Mutating a minibinder against a bacterial response regulatory domain

A glycine near the end of a helix is the most distinctive residue of this site, since its lack of a side chain leaves the backbone open to a binder. The target is a bacterial response regulatory domain-containing protein, and the binder is a 66-residue miniprotein. All structures and binding changes described here are computed rather than measured.

Target sequence: MIRERARETVLRKVLIADPKMALPDELSTFFQKRDITIIGVANMKETLLTLQKDAVDVMILGSSMLGEDCSLIPIVKGIQHSIPIIVCADVNSPELERCARQKGIFFYHIKSFGNQDLEMAIEGALQKSSRQ

Starting binder sequence: PPLAFNDEKSLLRAFQMAHRPFRVLMRAAREERRRRHGHSSFSSGDELERAVRRMFRAMIRALLLA

Here is the predicted structure of the unmutated complex.
């Protein structure tokens, strides 16, 4: 099922920047049902290049990519102001959560909680990012 | 292109160095807009913020193309 480029309407775009995240079938189905375009990147350079080229509505950022002091978050926001960022953490770390929240993220998701919380967070972030 | 070890670490440090002046200039731009609070004819505060962001984006792009 290869989807042609959507005609003229601006499709909502989600950037997934997490080298540890495979696209699980459940999450792929969630995006497909909502006609959300997914851009997957696995490193900082591709992430920042993508943000320079595309209007991204929501960013999902793996905790492994945050860098020292969560410094990637402010850099991303410097490129695209007000982008909602969802951090997906591999383990529950109150220190990492505090670090990420201090930099101004939309949501902090712990991967072991399952995808339902993540899907709700994505929906909320897309509503906040609405271009209307 | 320069020889770099640990490209992602070096790149992040370079972006952080670029981000420091961006924060300073953006704060100054926002303070200027606040000082002009209620002055509807002064749109250069918003334009200044956009210009500072354009400069930051250009700096990041230059580092990425290195």
């Amino acid at each position: 099922m290869i989807r042609e480029r959507a005609r003229e309407t601006v499709l909502r775009k989600v950037l997934i920047a997490d080298p540890k995240m495979a696209l699980p079938d459940e999450l792929s189905t969630f995006f497909q049902k909502r006609d959300i375009t997914i851009i997957g990147v696995a490193n900082m350079k591709e992430t920042l290049l993508t943000l320079q080229k595309d209007a991204v509505d929501v960013m999902i950022l793996g905790s492994s990519m945050l860098g020292e002091d969560c410094s990637l978050i402010p850099i991303v926001k410097g490129i695209q102001h007000s982008i909602p960022i969802i951090v997906c953490a591999d383990v529950n770390s109150p220190e990492l959560e505090r670090c990420a929240r201090q930099k101004g993220i939309f949501f902090y998701h712990i991967k072991s909680f399952g995808n339902q919380d993540l899907e709700m967070a994505i929906e909320g972030a897309l509503q906040k990012s609405s271009r209307q | 292109p320069p020889l770099a070890f640990n490209d992602e670490k070096s790149l992040l440090r370079a972006f952080q160095m670029a981000h420091r002046p961006f924060r300073v200039l953006m704060r100054a731009a926002r303070e200027e807009r606040r000082r002009r609070h209620g002055h509807s004819s002064f749109s250069s505060g918003d334009e200044l913020e956009r210009a500072v962001r354009r400069m930051f984006r250009a700096m990041i792009r230059a580092l990425l193309l290195a």

The binder initially engages the target through two helices. The first runs past target Met44, Ser71 and Pro74, the second meets target Lys45, Leu48, Leu49, Gln52 and Ile79, and both touch the glycine, Gly78. Each trial mutates the working design, the best binder so far, and is compared with it.

Trial 1. Under Gln16Arg and Phe42Pro, predicted binding to the target is improved. In the first helix, Gln16 rests against target Ser71; arginine keeps that contact and adds a salt bridge to target Glu68. Binder position 42, in a loop, makes no lasting contact as either residue. The new charge pair is the likelier cause, although neither mutation is tested alone. Both enter the working design.

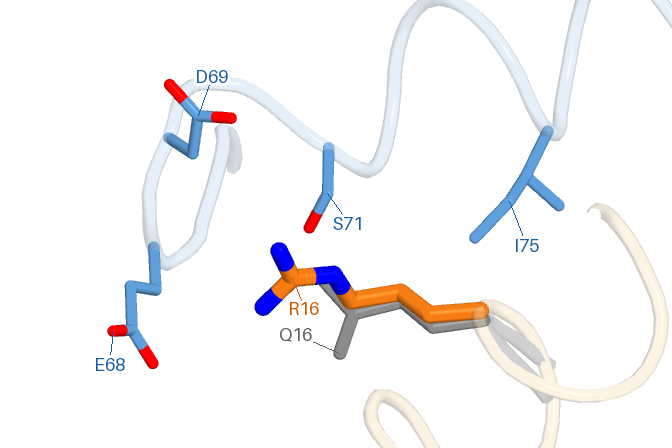
Gln16Arg near target Glu68, Asp69, Ser71 and Ile75, with the old side chain in gray, the new one in orange and target residues in blue. These views use one predicted model apiece and draw its polar contacts as dashes; the discussion ignores those that don't recur across predictions.

Trial 2. With Phe22Leu and Arg57Asn, predicted affinity is greatly worsened, and no reliable bound arrangement emerges. In the working design, Phe22 of the first helix covers target Gly78, while Arg57 of the second hydrogen-bonds to the backbone of target Gln52 and Ile79. Leucine lacks the flat ring and asparagine has much less reach, so either could be responsible. Both are discarded.

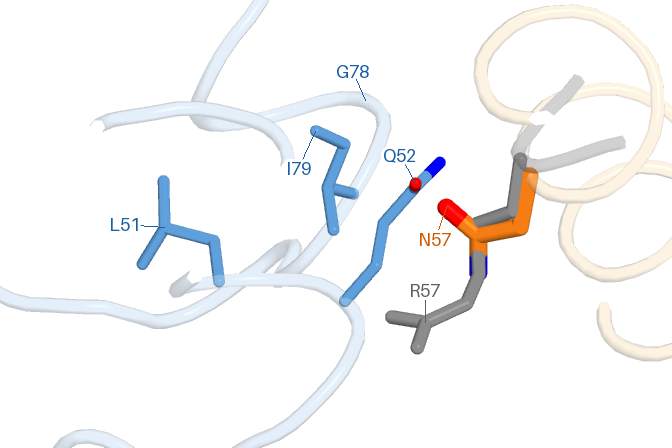
Arg57Asn near target Leu51, Gln52, Gly78 and Ile79.

Trial 3. Leu64Val appears inconsequential for predicted binding. Near the end of the second helix, Leu64 lies against target Lys45, Leu48 and Leu49. The shorter valine loses Leu48 but holds the others, suggesting that partial hydrophobic coverage is enough here. The working design keeps leucine.

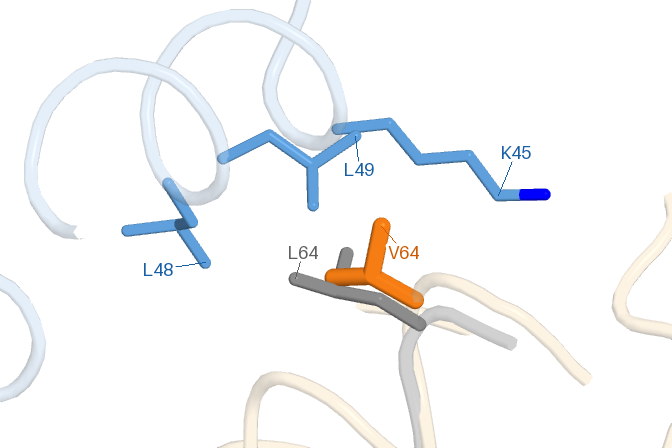
Leu64Val beside target Lys45, Leu48 and Leu49.

Trial 4. Leu12Phe with Arg53Lys is a large predicted setback, leaving the binder without a convincing placement. Leu12, in the first helix, had touched target Met44 and Gly67, where a bulkier ring may not fit. Arg53, in the second, had hydrogen-bonded to the backbone of target Lys77 and Gly78. Lysine retains the charge but lacks the broad guanidinium group that can span neighbouring carbonyls. The effects cannot be separated, and neither mutation is kept.

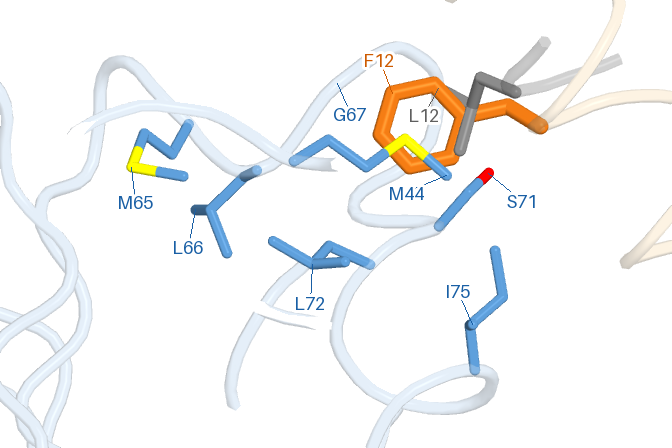
Leu12Phe among target residues including Met44, Gly67, Ser71 and Ile75.

Trial 5. For Arg16His and Phe56Ser, the computed verdict is a heavy loss, with no dependable model of the complex. Histidine is shorter than Arg16 and mostly uncharged, making it a poor partner for target Glu68. Serine removes the second-helix ring that sat against target Ile75 and Gly78. Either loss may account for the result, and the working design is unchanged.

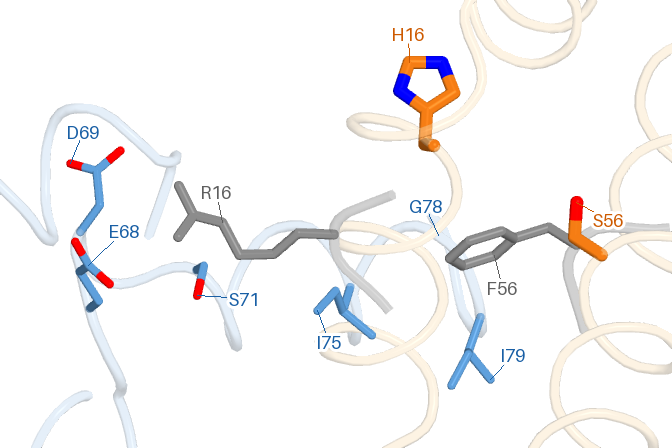
Phe56Ser and Arg16His, with the variant laid onto the earlier design's pose, near target Glu68, Asp69, Ser71, Ile75, Gly78 and Ile79.

Trial 6. Following Arg61Leu and Leu63Ile, both in the second helix, the binder is predicted to bind more strongly. Arg61 only grazes target Gln52, and leucine grazes both Gln52 and Leu49; position 63 makes no sustained contact either way. Elsewhere, binder Arg16 switches its salt bridge from target Glu68 to Asp69, and binder Leu12 moves from target Gly67 to Ser71. A small reseating of the binder may explain the gain, but neither mutation can be singled out. Both are carried forward.

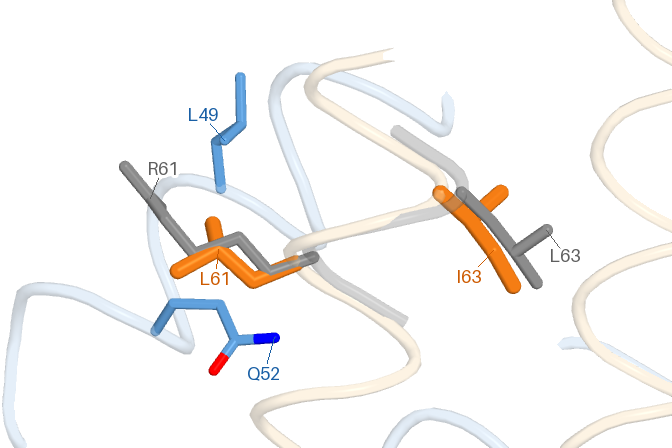
Arg61Leu and Leu63Ile, with target Leu49 and Gln52.

Trial 7. Under Phe15Leu, modelled binding is improved. This first-helix position meets the hydrophobic patch of target Met44, Leu48 and Ile75 with either side chain. With leucine, binder Leu11 also reaches target Met44 and Lys45, and binder Glu8 regains a hydrogen bond to the Met44 backbone seen in the starting design. The smaller residue probably lets the helix settle closer. Leu15 joins the working design.

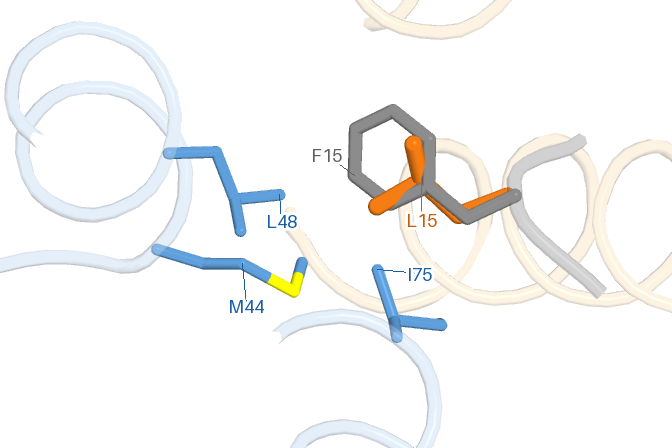
Phe15Leu against target Met44, Leu48 and Ile75.

Trial 8. With Asn6Gly and Met26Arg, expected affinity is worsened. Binder position 6 lies in a loop and position 26 in the first helix, and neither holds a persistent target contact before or after. The contacts do not explain the decline, and both mutations are dropped.

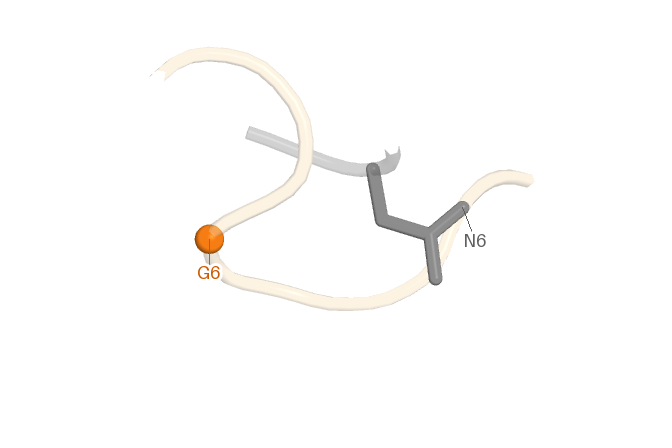
Asn6Gly, with the old binder laid onto the new pose and no target residue close enough to draw.

Trial 9. Glu8Pro with Phe22Tyr appears detrimental to predicted binding. Early in the first helix, proline gives up the hydrogen bond from Glu8 to the backbone of target Met44 and only brushes that residue. Tyr22 still covers target Gly78, but binder Arg53 loses its hydrogen bonds to the Lys77 and Gly78 backbone, perhaps disturbed by the added hydroxyl. A new hydrogen bond from binder Arg16 to target Ser71 evidently does not compensate. Neither mutation is retained.

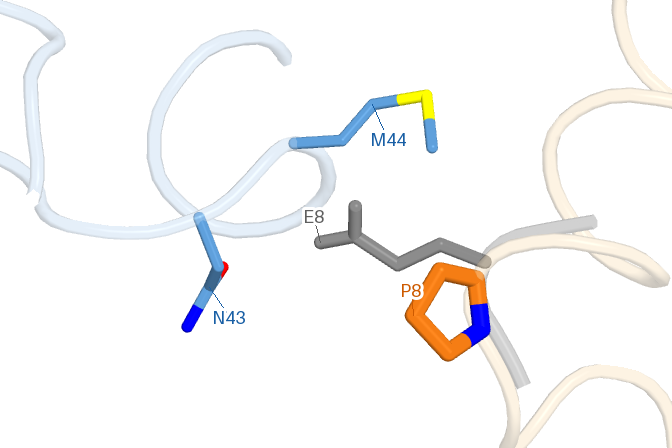
Glu8Pro beside target Asn43 and Met44.

Trial 10. Glu8Pro with Ser43Pro is a neutral change in the prediction. Pro8 again loses most contact with target Met44, and binder Arg16 again bonds to target Ser71. Binder position 43, in a loop, stays clear of the target. This time the Arg53 hydrogen bonds survive, which points to Phe22Tyr as the likelier liability in trial 9. The working design stands.

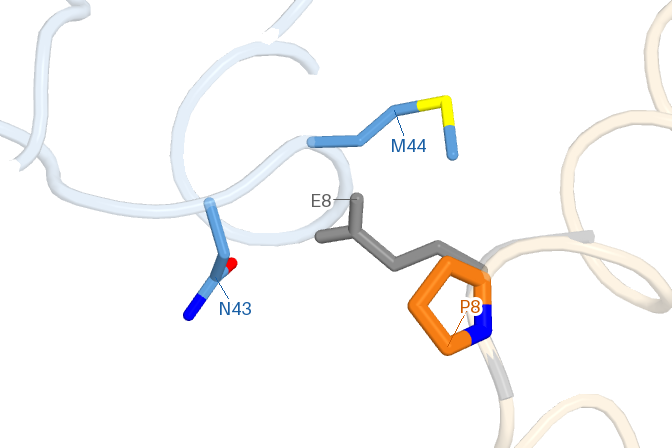
Glu8Pro next to target Asn43 and Met44.

Trial 11. For Arg23Glu, the computed verdict is neutral. Neither side chain at this first-helix position engages the target consistently, which probably explains why reversing the charge matters so little. Arg23 stays.

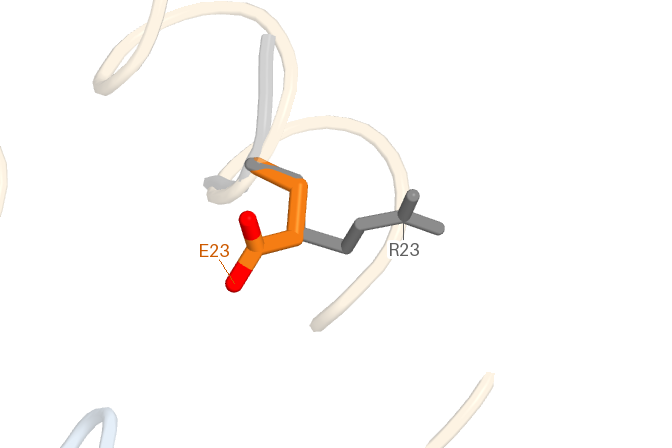
Arg23Glu, with no target residue near enough to draw.

Trial 12. Following Arg57Gln, the binder is expected to bind about as strongly as before. Glutamine still lies against target Ile79 and hydrogen-bonds to its backbone, and the binder's main chain still bonds to target Gln52. The side chain's contacts with Gln52 are lost. Positive charge thus seems unnecessary here, though it remains unknown whether the shorter asparagine of trial 2 would suffice alone. Arginine is retained.

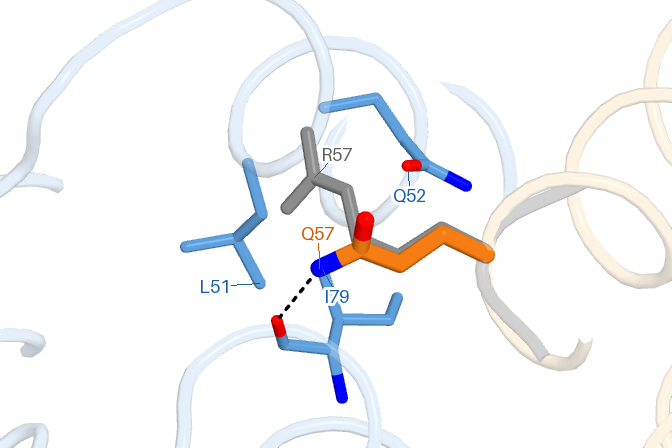
Arg57Gln near target Leu51, Gln52 and Ile79.

Trial 13. Under Ser40Gly and Met55Leu, predicted binding is preserved. Binder position 40, in a loop, and position 55, in the second helix, have no regular contact with the target in either version, consistent with the lack of effect. Neither mutation is adopted.

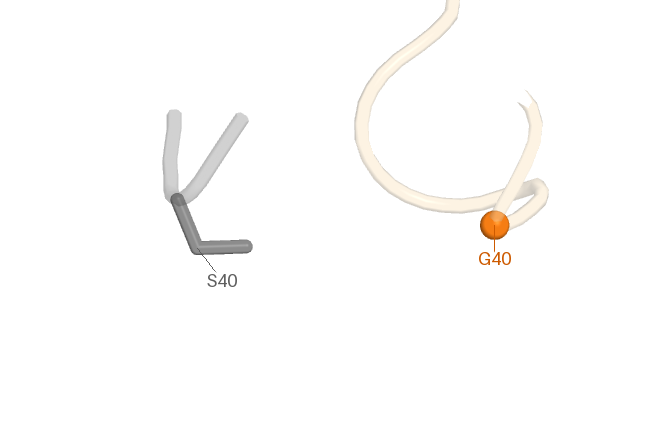
Ser40Gly, with the old binder laid onto the new pose and no target residue within drawing range.

Trial 14. With Phe22Asp and Arg53Tyr, modelled affinity is sharply worsened, and the binder finds no credible position. Phe22 and Arg53 had both rested on target Gly78, with Arg53 also touching target His81. Aspartate puts a negative charge near backbone carbonyls, and tyrosine cannot reproduce the hydrogen bonding of arginine. Either or both could undo this end of the interface, and both are rejected.

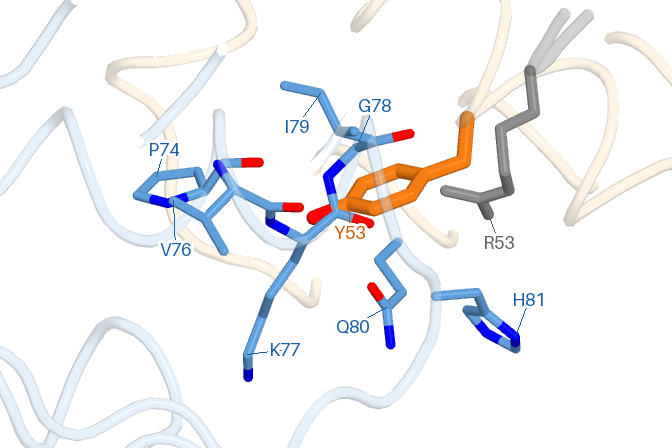
Arg53Tyr, with the variant laid onto the earlier design's pose, near target residues including Lys77, Gly78, Ile79 and His81.

Trial 15. Leu3Ser with Asp46Ser appears to make little difference to predicted binding. Both are binder loop positions without stable target contacts, before or after. The working design takes neither.

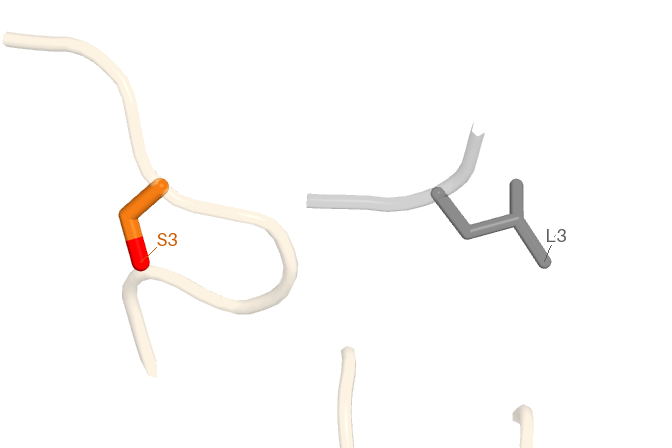
Leu3Ser, with the old binder laid onto the new pose and no target residue close enough to show.

Trial 16. Glu8Pro with Asp46Ser amounts to a neutral change in computed binding. Proline once more gives up the hydrogen bond to target Met44, and the binder loop at position 46 remains off the interface. As in trial 10, that bond appears dispensable. Neither mutation is carried forward.

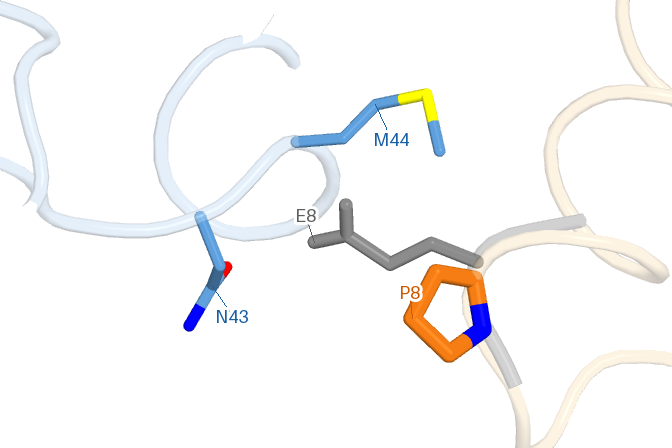
Glu8Pro alongside target Asn43 and Met44.

Trial 17. For His19Tyr and Leu65Val, the predicted verdict is neutral. In the first helix, His19 hydrogen-bonds to the backbone of target Pro74 and touches Pro74 and Ile75; tyrosine keeps only the packing against Pro74. At the end of the second helix, valine loses the faint contact of Leu65 with target Leu49. Binder Arg16 gains a hydrogen bond to target Ser71, possibly offsetting these losses. The working design is unchanged.

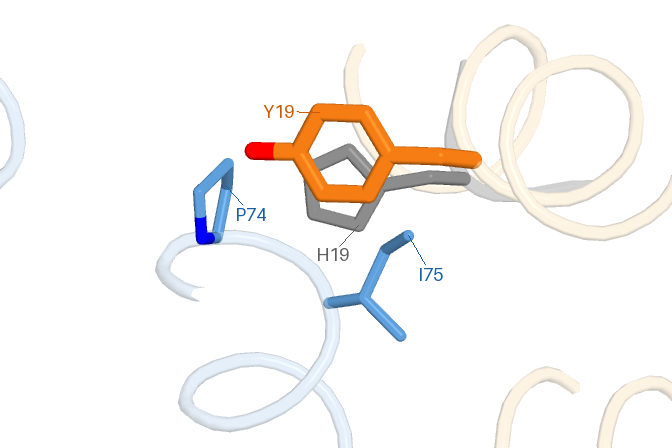
His19Tyr beside target Pro74 and Ile75.

The best design overall is that of trial 7, carrying Phe15Leu, Gln16Arg, Phe42Pro, Arg61Leu and Leu63Ile. It is predicted to bind far better than the starting design, through a confidently modelled interface.

Final binder sequence: PPLAFNDEKSLLRALRMAHRPFRVLMRAAREERRRRHGHSSPSSGDELERAVRRMFRAMILAILLA

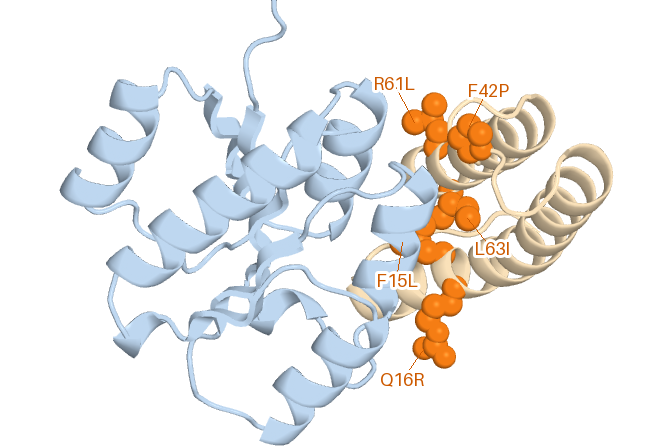
The final complex, with the target in pale blue, the binder in pale orange and side chains that differ from the start as orange spheres.

The predictions favor aliphatic side chains over the target's hydrophobic patch around Met44, Leu48 and Ile75. Leucine outperforms phenylalanine at binder position 15, the only gain traced to a single mutation. Leu11 and Leu12 also cover target Met44, and leucine or valine serves at position 64 beside target Lys45 and Leu49. Near target Glu68 and Asp69, the predictions favor a long, positive side chain such as Arg16.

Around target Gly78, they favor the flat rings of binder Phe22 and Phe56, with Arg53 donating hydrogen bonds to the exposed backbone. Every variant altering these three fares worse, so replacing them is best avoided, although each carries a second mutation. The same qualified caution applies to a bulky ring at position 12. Position 57 accepts arginine or glutamine as a donor to target Ile79, while the hydrogen bonds of binder Glu8 and His19 appear negotiable. Mutations away from the interface are mostly neutral, but the predicted loss with Asn6Gly and Met26Arg shows that they are not always harmless.